Substitutions in a minibinder against a CinA domain protein

The target is a CinA C-terminal domain-containing protein from Propionibacteriaceae.

Target sequence: MSLAEDVIKKMAGRTVTLSTCESLTGGGIGAALTSVPGASAVFRGALVTYARELKASLAGVDEELIANEGVVNELTALQMALGAQAACGSDWAVSTTGVAGPTETDGAKVGTVWFAVVGPRVGMSDWPEYTELKQFEGDREQIRSAAIEHALSMLLRVL

Starting binder sequence: MRRIRLTPEERRLLRLFRWAERQVERYRDRKPFDPDQWEAWLEFFEEYRDHALRRLVRSIRRRR

In silico complex, binder last:
Amino acid sequence: MSLAEDVIKKMAGRTVTLSTCESLTGGGIGAALTSVPGASAVFRGALVTYARELKASLAGVDEELIANEGVVNELTALQMALGAQAACGSDWAVSTTGVAGPTETDGAKVGTVWFAVVGPRVGMSDWPEYTELKQFEGDREQIRSAAIEHALSMLLRVL
Amino acid sequence: MRRIRLTPEERRLLRLFRWAERQVERYRDRKPFDPDQWEAWLEFFEEYRDHALRRLVRSIRRRR
């Protein structure tokens, strides 16, 4: 059973929904999820904020953050996930932003990827937020594939 | 005497609070064709803004 199948099964069983905000993975997380029969009960949609300015205009990422710190950092990933959660009206959201290569971006090494997962609000005191930084090896497609798998694995771990 | 220096996490929360405030103003100023969706987005960021502020204030109070 693929990680995408595990995510859909677990979230359908809990009657919760999911969205994504993807950059380097280009929509690959959404593609993996929608390949699963029954995904429509869980997956609500995706923002593919590939261009830097679309992170702000579509996901609401802070323009000053992008200008001053670039797009490969914890706060950008977190704002991307929150932006998708709001825009798609989902319980959960996952985001990816990083460097697939072959060249570096904003001083970040090839293979550097930030992830964020945000979950549903629990009362007044809790809004689950998880961020991770990973360094992947390989060529562009290996890095993109590893990032897709890691995003799904991260979701399974916090669900 | 006030000696308020924010920890790195408190600075992160302050930035999230301010970011959420800007989203609230953005959506308040630009109403879409679908007002139910606009209300949901506005409410989302108002709630996140308040959440970030509560976490920031709680963290400061625990240290004092």
């Amino acid at each position: 059973m693929s990680l995408a199948e595990d995510v859909i099964k677990k979230m359908a069983g809990r009657t919760v929904t999911l969205s994504t905000c993807e950059s380097l993975t280009g929509g690959g997380i959404g593609a993996a999820l929608t390949s699963v029969p029954g995904a429509s009960a869980v997956f609500r949609g995706a923002l593919v904020t590939y261009a830097r300015e679309l992170k702000a205009s579509l996901a609401g990422v802070d323009e000053e953050l992008i200008a001053n710190e670039g797009v490969v950092n914890e706060l950008t990933a977190l704002q991307m996930a929150l932006g998708a959660q709001a825009a798609c009206g989902s319980d959960w959201a996952v985001s990816t932003t990083g460097v697939a290569g072959p060249t570096e971006t904003d001083g970040a090494k090839v293979g550097t990827v930030w992830f964020a997962v945000v979950g549903p609000r629990v009362g007044m005191s809790d809004w689950p937020e998880y961020t991770e930084l990973k360094q992947f090896e390989g060529d562009r497609e290996q890095i993109r594939s590893a990032a897709i798998e890691h995003a799904l694995s991260m979701l399974l771990r916090v669900l | 005497m006030r000696r308020i220096r924010l920890t790195p996490e408190e600075r992160r929360l302050l930035r999230l609070f301010r970011w959420a405030e800007r989203q609230v103003e953005r959506y308040r100023d630009r109403k879409p064709f679908d007002p139910d969706q606009w209300e949901a987005w506005l409410e989302f960021f108002e709630e996140y803004r308040d959440h970030a502020l509560r976490r920031l204030v709680r963290s400061i109070r625990r240290r004092r």

Every structure and effect on binding described here is computed, not measured.

1. Problem: Is the Lys31Arg/Arg54Phe candidate predicted to bind less well than the template, meaning the best design so far? Solution: No, about as well, so the starting design stays. Binder loop position 31 makes no lasting contact either way. On helix 2, Phe54 rests against target Met124 and Ser125, where arginine only grazed Met124. Binder His51 and Arg58 gain hydrogen bonds nearby, without net benefit.

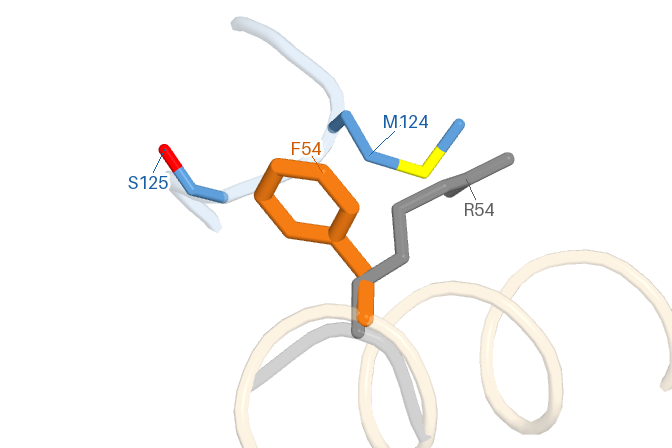
Arg54Phe beside target Met124 and Ser125, with the old side chain gray, the new one orange and target residues blue. Here and below, any dashes link polar atoms that lie close in one sampled model; the description keeps to bonds found in a majority of the models.

2. Problem: For predicted binding, is Arg26Asn/Phe45Glu an upgrade or a downgrade? Solution: A downgrade, with no reliable bound structure. In the template, Arg26 on helix 1 only brushes the target, while Phe45 on helix 2 covers target Ala86. Placing a charge against that nonpolar residue may be the greater cost.

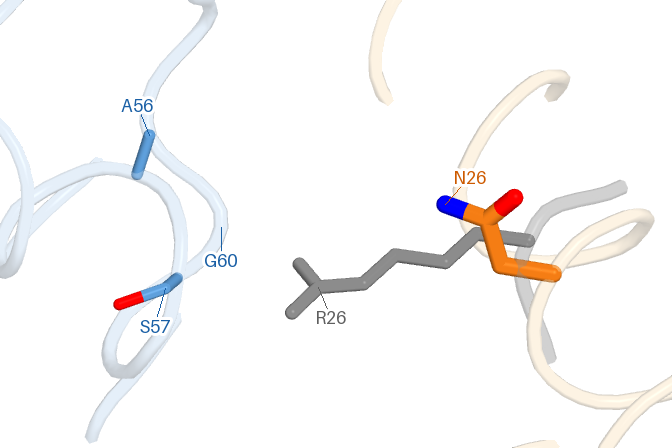
Arg26Asn near target Ala56, Ser57 and Gly60.

3. Problem: Is predicted binding preserved, improved or reduced following Arg12Val/Phe44Gln/Glu47Asp? Solution: Greatly reduced, and the new contacts are uncertain. Valine cannot reproduce the salt bridges from binder Arg12, on helix 1, to target Glu74 and Glu129. Polar glutamine probably suits target Leu82 and Trp127 less than the ring of Phe44 on helix 2. Aspartate keeps the charge that pairs with target Arg121.

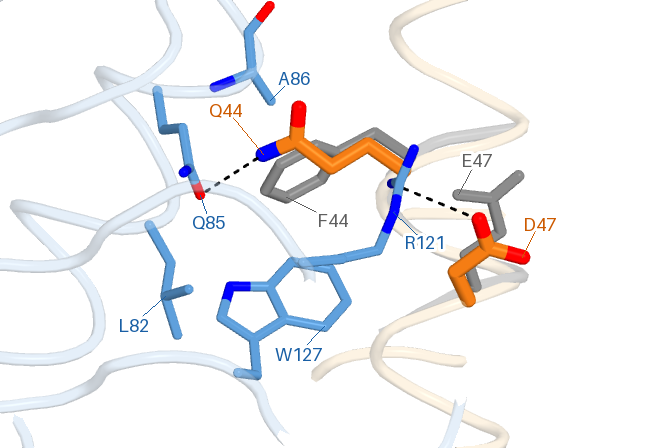
Phe44Gln/Glu47Asp with target Leu82, Gln85, Ala86, Arg121 and Trp127.

4. Problem: True or false: with Arg12Tyr/Leu16Glu/Gln23Arg/Glu47His, predicted binding falls below the template's. Solution: True, far below, and the binder cannot be placed reliably. Its positions 12 and 47 give up salt-bridging charges, and position 23 loses the glutamine that bonds to the backbone of target Gly60. Glutamate also seems ill suited where Leu16, on helix 1, meets target Leu75 and Leu78.

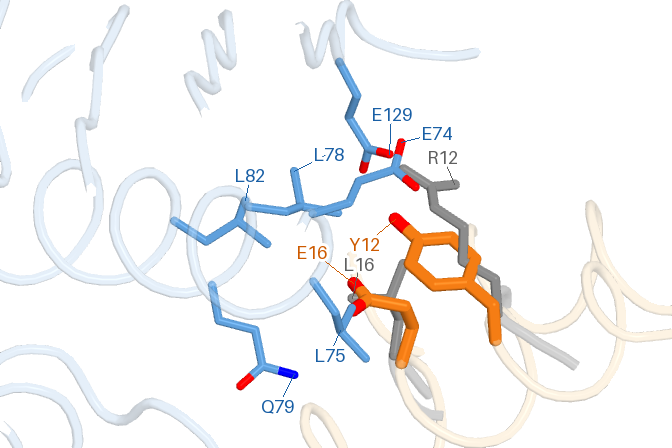
Arg12Tyr/Leu16Glu with target Glu74, Leu75, Leu78 and Glu129.

5. Problem: Is Trp41Arg/Phe45Tyr expected to bind less well than the template? Solution: No, about as well, and the template stays. On helix 2, Arg41 still touches target Ala87 but lacks tryptophan's hydrogen bond to the Ala86 backbone. Binder Tyr45 keeps a ring against target Ala86, which may explain why it is tolerated.

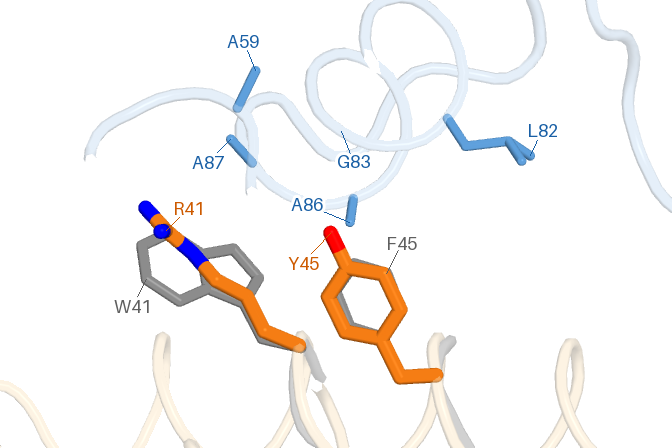
Trp41Arg/Phe45Tyr beside target Ala86 and Ala87.

6. Problem: Is Arg12Leu/Leu16Ile/Glu47Met/Arg58Lys a predicted upgrade or downgrade? Solution: A downgrade, with no dependable picture of the complex. Neutral side chains at binder positions 12 and 47 cannot form the template's salt bridges, and isoleucine may fit target Leu75 and Leu78 differently. Binder Arg58 has only a glancing contact to lose.

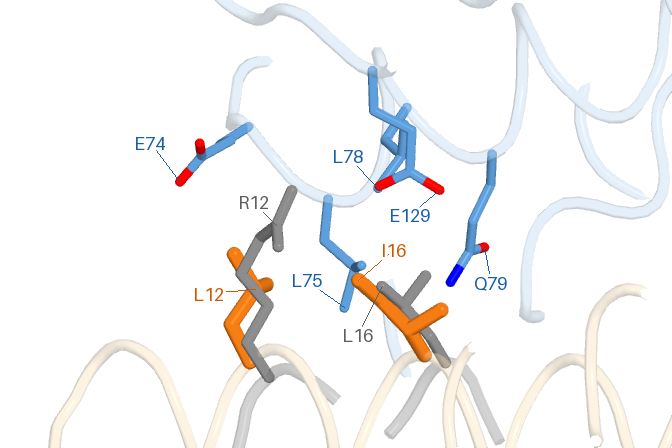
Arg12Leu/Leu16Ile with target Glu74, Leu75, Leu78 and Glu129.

7. Problem: Does Arg12Lys/Phe45Leu/Arg58Met preserve, improve or reduce modelled binding? Solution: It reduces it, leaving the binder's placement unclear. Lysine retains the charge but may not span target Glu74 and Glu129 as arginine does. Losing the ring against target Ala86 is another possible cause.

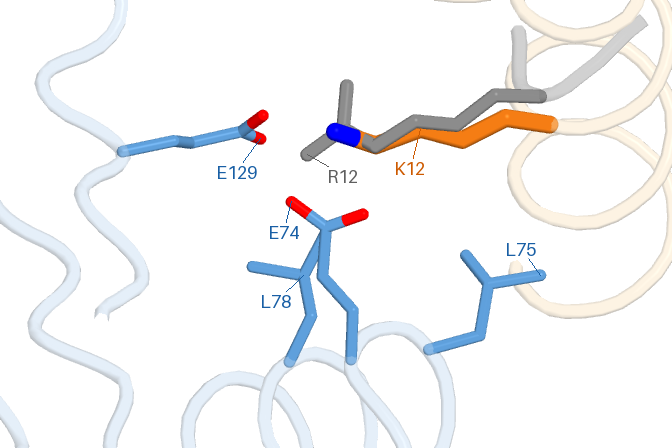
Arg12Lys near target Glu74 and Glu129.

8. Problem: True or false: Trp19Tyr/Gln23Tyr/Trp41Thr/Tyr48His is predicted to bind less well than the template. Solution: True, much less well, with no trustworthy arrangement. In the template, Trp19 on helix 1 and Tyr48 on helix 2 both press on target Leu82. The former hydrogen-bonds to target Gly60 and Gln79, the latter to Glu129. Smaller rings probably cannot combine this packing and bonding.

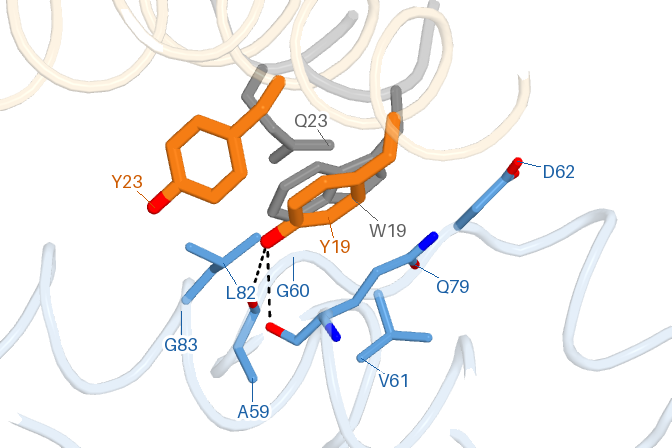
Trp19Tyr/Gln23Tyr with target Gly60, Asp62, Gln79 and Leu82.

9. Problem: Would Arg26Lys/Phe44Thr/Glu47Phe weaken predicted binding? Solution: Yes, sharply, and the bound geometry is unresolved. Threonine is probably too small to replace binder Phe44 across target Leu82, Gln85, Ala86 and Trp127. Binder Phe47 also cannot form a salt bridge with target Arg121.

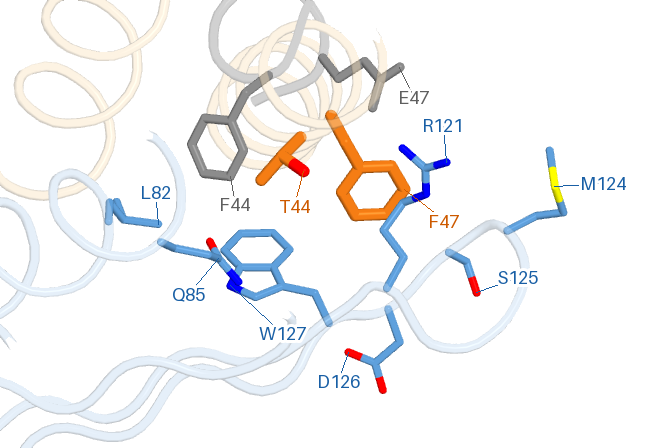
Phe44Thr/Glu47Phe with target Leu82, Gln85, Arg121 and Trp127.

10. Problem: For computed binding, is Glu47Tyr/Arg54Tyr an upgrade or a downgrade? Solution: Neither; it is a sideways move and is not kept. Binder Tyr47 gives up the salt bridge but lies against target Arg121 and Trp127, while binder Tyr54 meets target Ser125. That bridge therefore seems dispensable, perhaps because ring packing compensates.

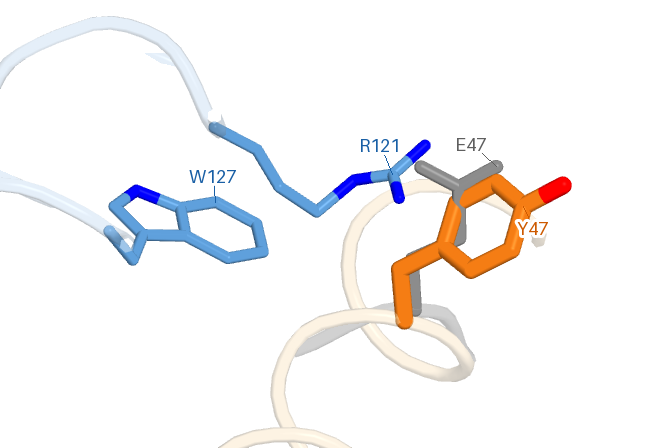
Glu47Tyr beside target Arg121 and Trp127.

11. Problem: Is expected binding preserved, improved or reduced after Arg15Gln/Leu16Gln/Tyr48Trp/Arg58Asn? Solution: Greatly reduced, without a convincing complex. The glutamines remove binder Arg15's charge, which pairs with target Glu69, and put a polar group where leucine meets target Leu75 and Leu78. Tryptophan lacks the hydroxyl that binder Tyr48 offers target Glu129. Any of these could contribute.

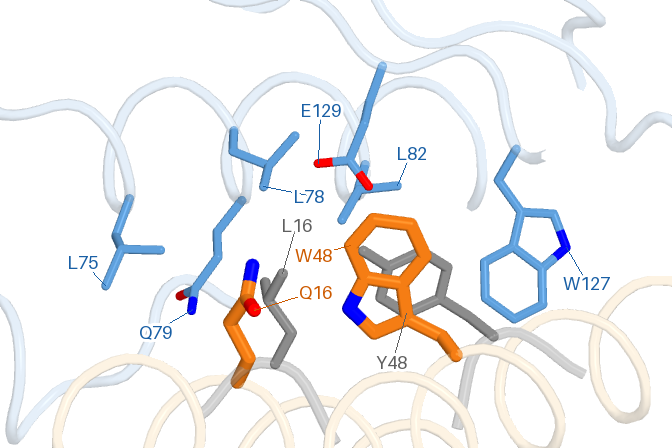
Leu16Gln/Tyr48Trp with target Leu75, Leu78, Leu82, Trp127 and Glu129.

12. Problem: True or false: with Ile4Arg/Leu16Arg/Trp19Tyr/Tyr48Gln, modelled binding falls short of the template's. Solution: True, and the new contacts cannot be established. Binder Ile4 sits in a loop without steady target contact, so the likelier cause is replacing the three side chains that cover target Leu75, Leu78 and Leu82.

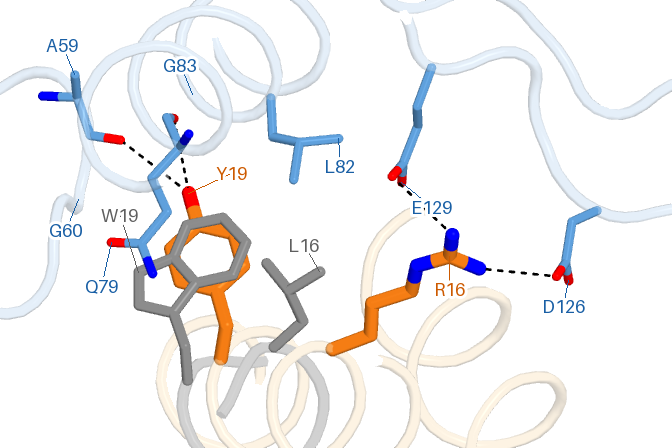
Leu16Arg/Trp19Tyr with target Gly60, Gln79, Leu82 and Glu129.

13. Problem: Is Gln23Ser/Phe45Tyr/His51Tyr predicted to bind less well than the template? Solution: No, better, and it becomes the template. On helix 2, Tyr51 keeps histidine's contacts with target Asp126 and Trp127, reaches Ser125 and hydrogen-bonds to the Trp127 backbone. Binder Tyr45 still covers target Ala86. The fuller fit along the target loop may outweigh the losses: binder Ser23 leaves target Gly60, binder Trp19 stops packing there, and binder Arg55 loses its salt bridge to target Glu129.

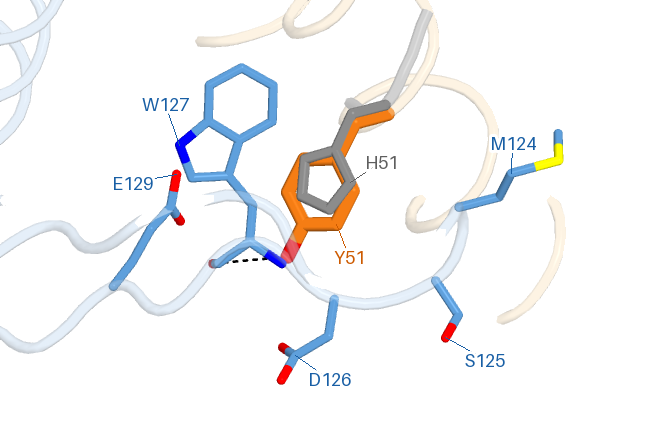
His51Tyr alongside target Ser125, Asp126 and Trp127.

14. Problem: Is Trp19Gln/Phe44His an upgrade or a downgrade in predicted binding? Solution: A large downgrade, with no well-defined placement. Both original rings touch target Leu82, so smaller, more polar replacements probably undermine the hydrophobic centre of the interface.

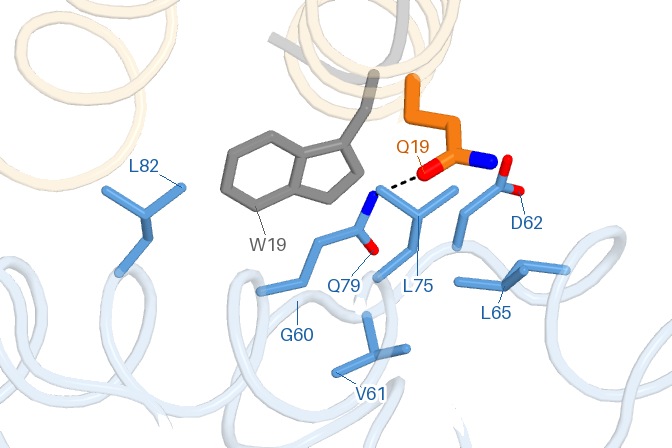
Trp19Gln with target Gly60, Asp62, Gln79 and Leu82.

15. Problem: Does Leu16Tyr/Arg26Phe/Glu47Val preserve, improve or reduce computed binding? Solution: It reduces it greatly, leaving the contacts in doubt. Binder Tyr16 may be too bulky beside target Leu75 and Leu78, while valine offers target Arg121 neither an opposite charge nor a broad ring.

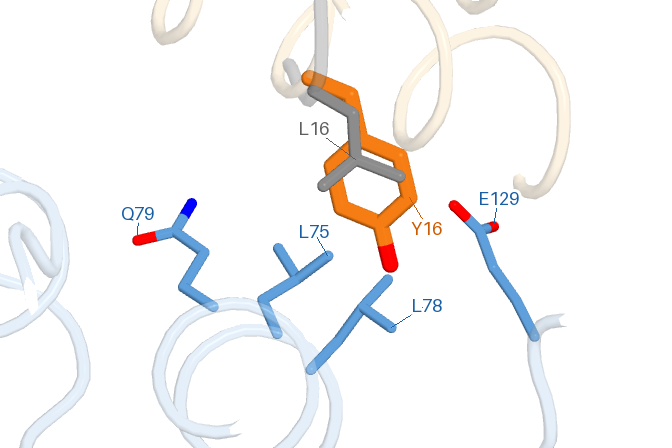
Leu16Tyr near target Leu75, Leu78, Gln79 and Glu129.

16. Problem: True or false: Arg3Glu/Arg22Lys/Ala40Arg/Glu47Asp is expected to bind less well than the template. Solution: False; predicted binding improves, and all four substitutions carry forward. On helix 1, Lys22 pairs with target Asp62 and Glu64, where arginine reached only Asp62. Binder Asp47 keeps its salt bridge to target Arg121 and adds packing there, while binder Arg54's like charge is no longer close by. Binder positions 3 and 40 make no stable contact. Better charge matching is a plausible explanation.

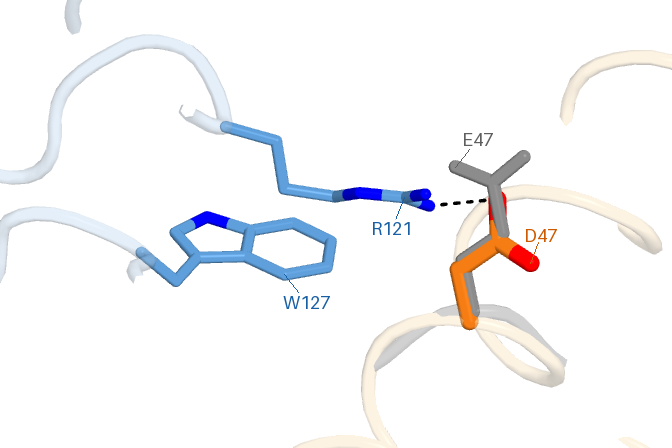
Glu47Asp beside target Arg121 and Trp127.

17. Problem: Would Arg12Asn/Phe44Ser/Tyr51Ile lower predicted binding? Solution: Yes. Binder Asn12 loses the salt bridge to target Glu74. Binder Ser44 hydrogen-bonds to target Arg121 but abandons Leu82, Gln85 and Trp127. Binder Ile51 still lies along the target loop, without tyrosine's backbone bond. New hydrogen bonds from binder Tyr48 to target Leu82 and Gln85 apparently fail to compensate.

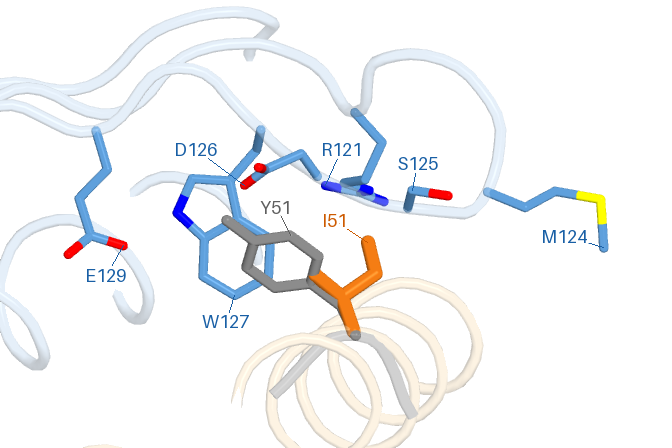
Tyr51Ile with target Arg121, Ser125, Asp126 and Trp127.

18. Problem: For modelled binding, is Trp38Asn/Arg54Phe an upgrade or a downgrade? Solution: An upgrade, and both substitutions are kept. Binder Phe54 trades a hydrogen bond to the backbone of target Met124 for packing against Ser125. Position 38, on helix 2, has no persistent target contact before or after. The contacts do not explain the gain, especially as Arg54Phe also appears in candidate 1, which brings none.

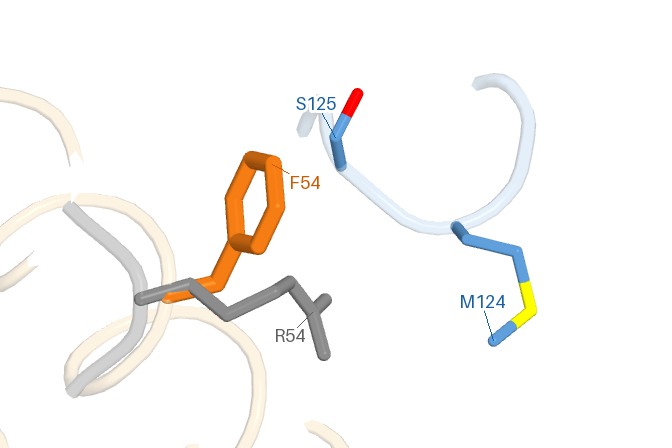
Arg54Phe beside target Met124 and Ser125.

The best design is candidate 18, which also inherits the substitutions of candidates 13 and 16. It is predicted to bind far better than the starting design, with a confidently modelled interface.

Final binder sequence: MREIRLTPEERRLLRLFRWAEKSVERYRDRKPFDPDQNERWLEFYEDYRDYALFRLVRSIRRRR

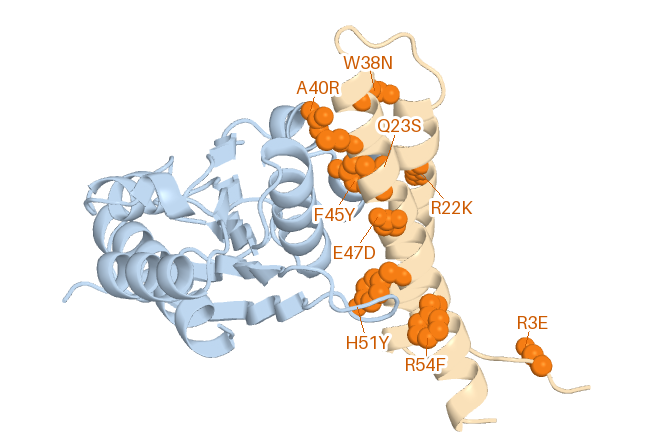
The final complex, with the target pale blue, the binder pale orange and side chains that differ from the start as orange spheres.

The predictions favor a hydrophobic centre of binder Leu16, Trp19, Phe44 and Tyr48 over target Leu75, Leu78, Leu82 and Trp127. Around it they favor complementary charges: binder Arg12, Arg15 and Lys22 facing target Glu74, Glu69 and the Asp62 and Glu64 pair, and binder Asp47 facing target Arg121, although tyrosine is tolerated at position 47. Aromatic binder residues suit position 45, over target Ala86, and positions 51 and 54, along the target loop from Ser125 to Trp127.

Because every candidate combines substitutions, these preferences are inferences. Still, every candidate that replaces binder Arg12, Leu16, Trp19, Phe44 or Tyr48 is predicted to bind less well. The predictions thus favor keeping that arginine and avoiding changes to the size, shape or polarity of the central side chains.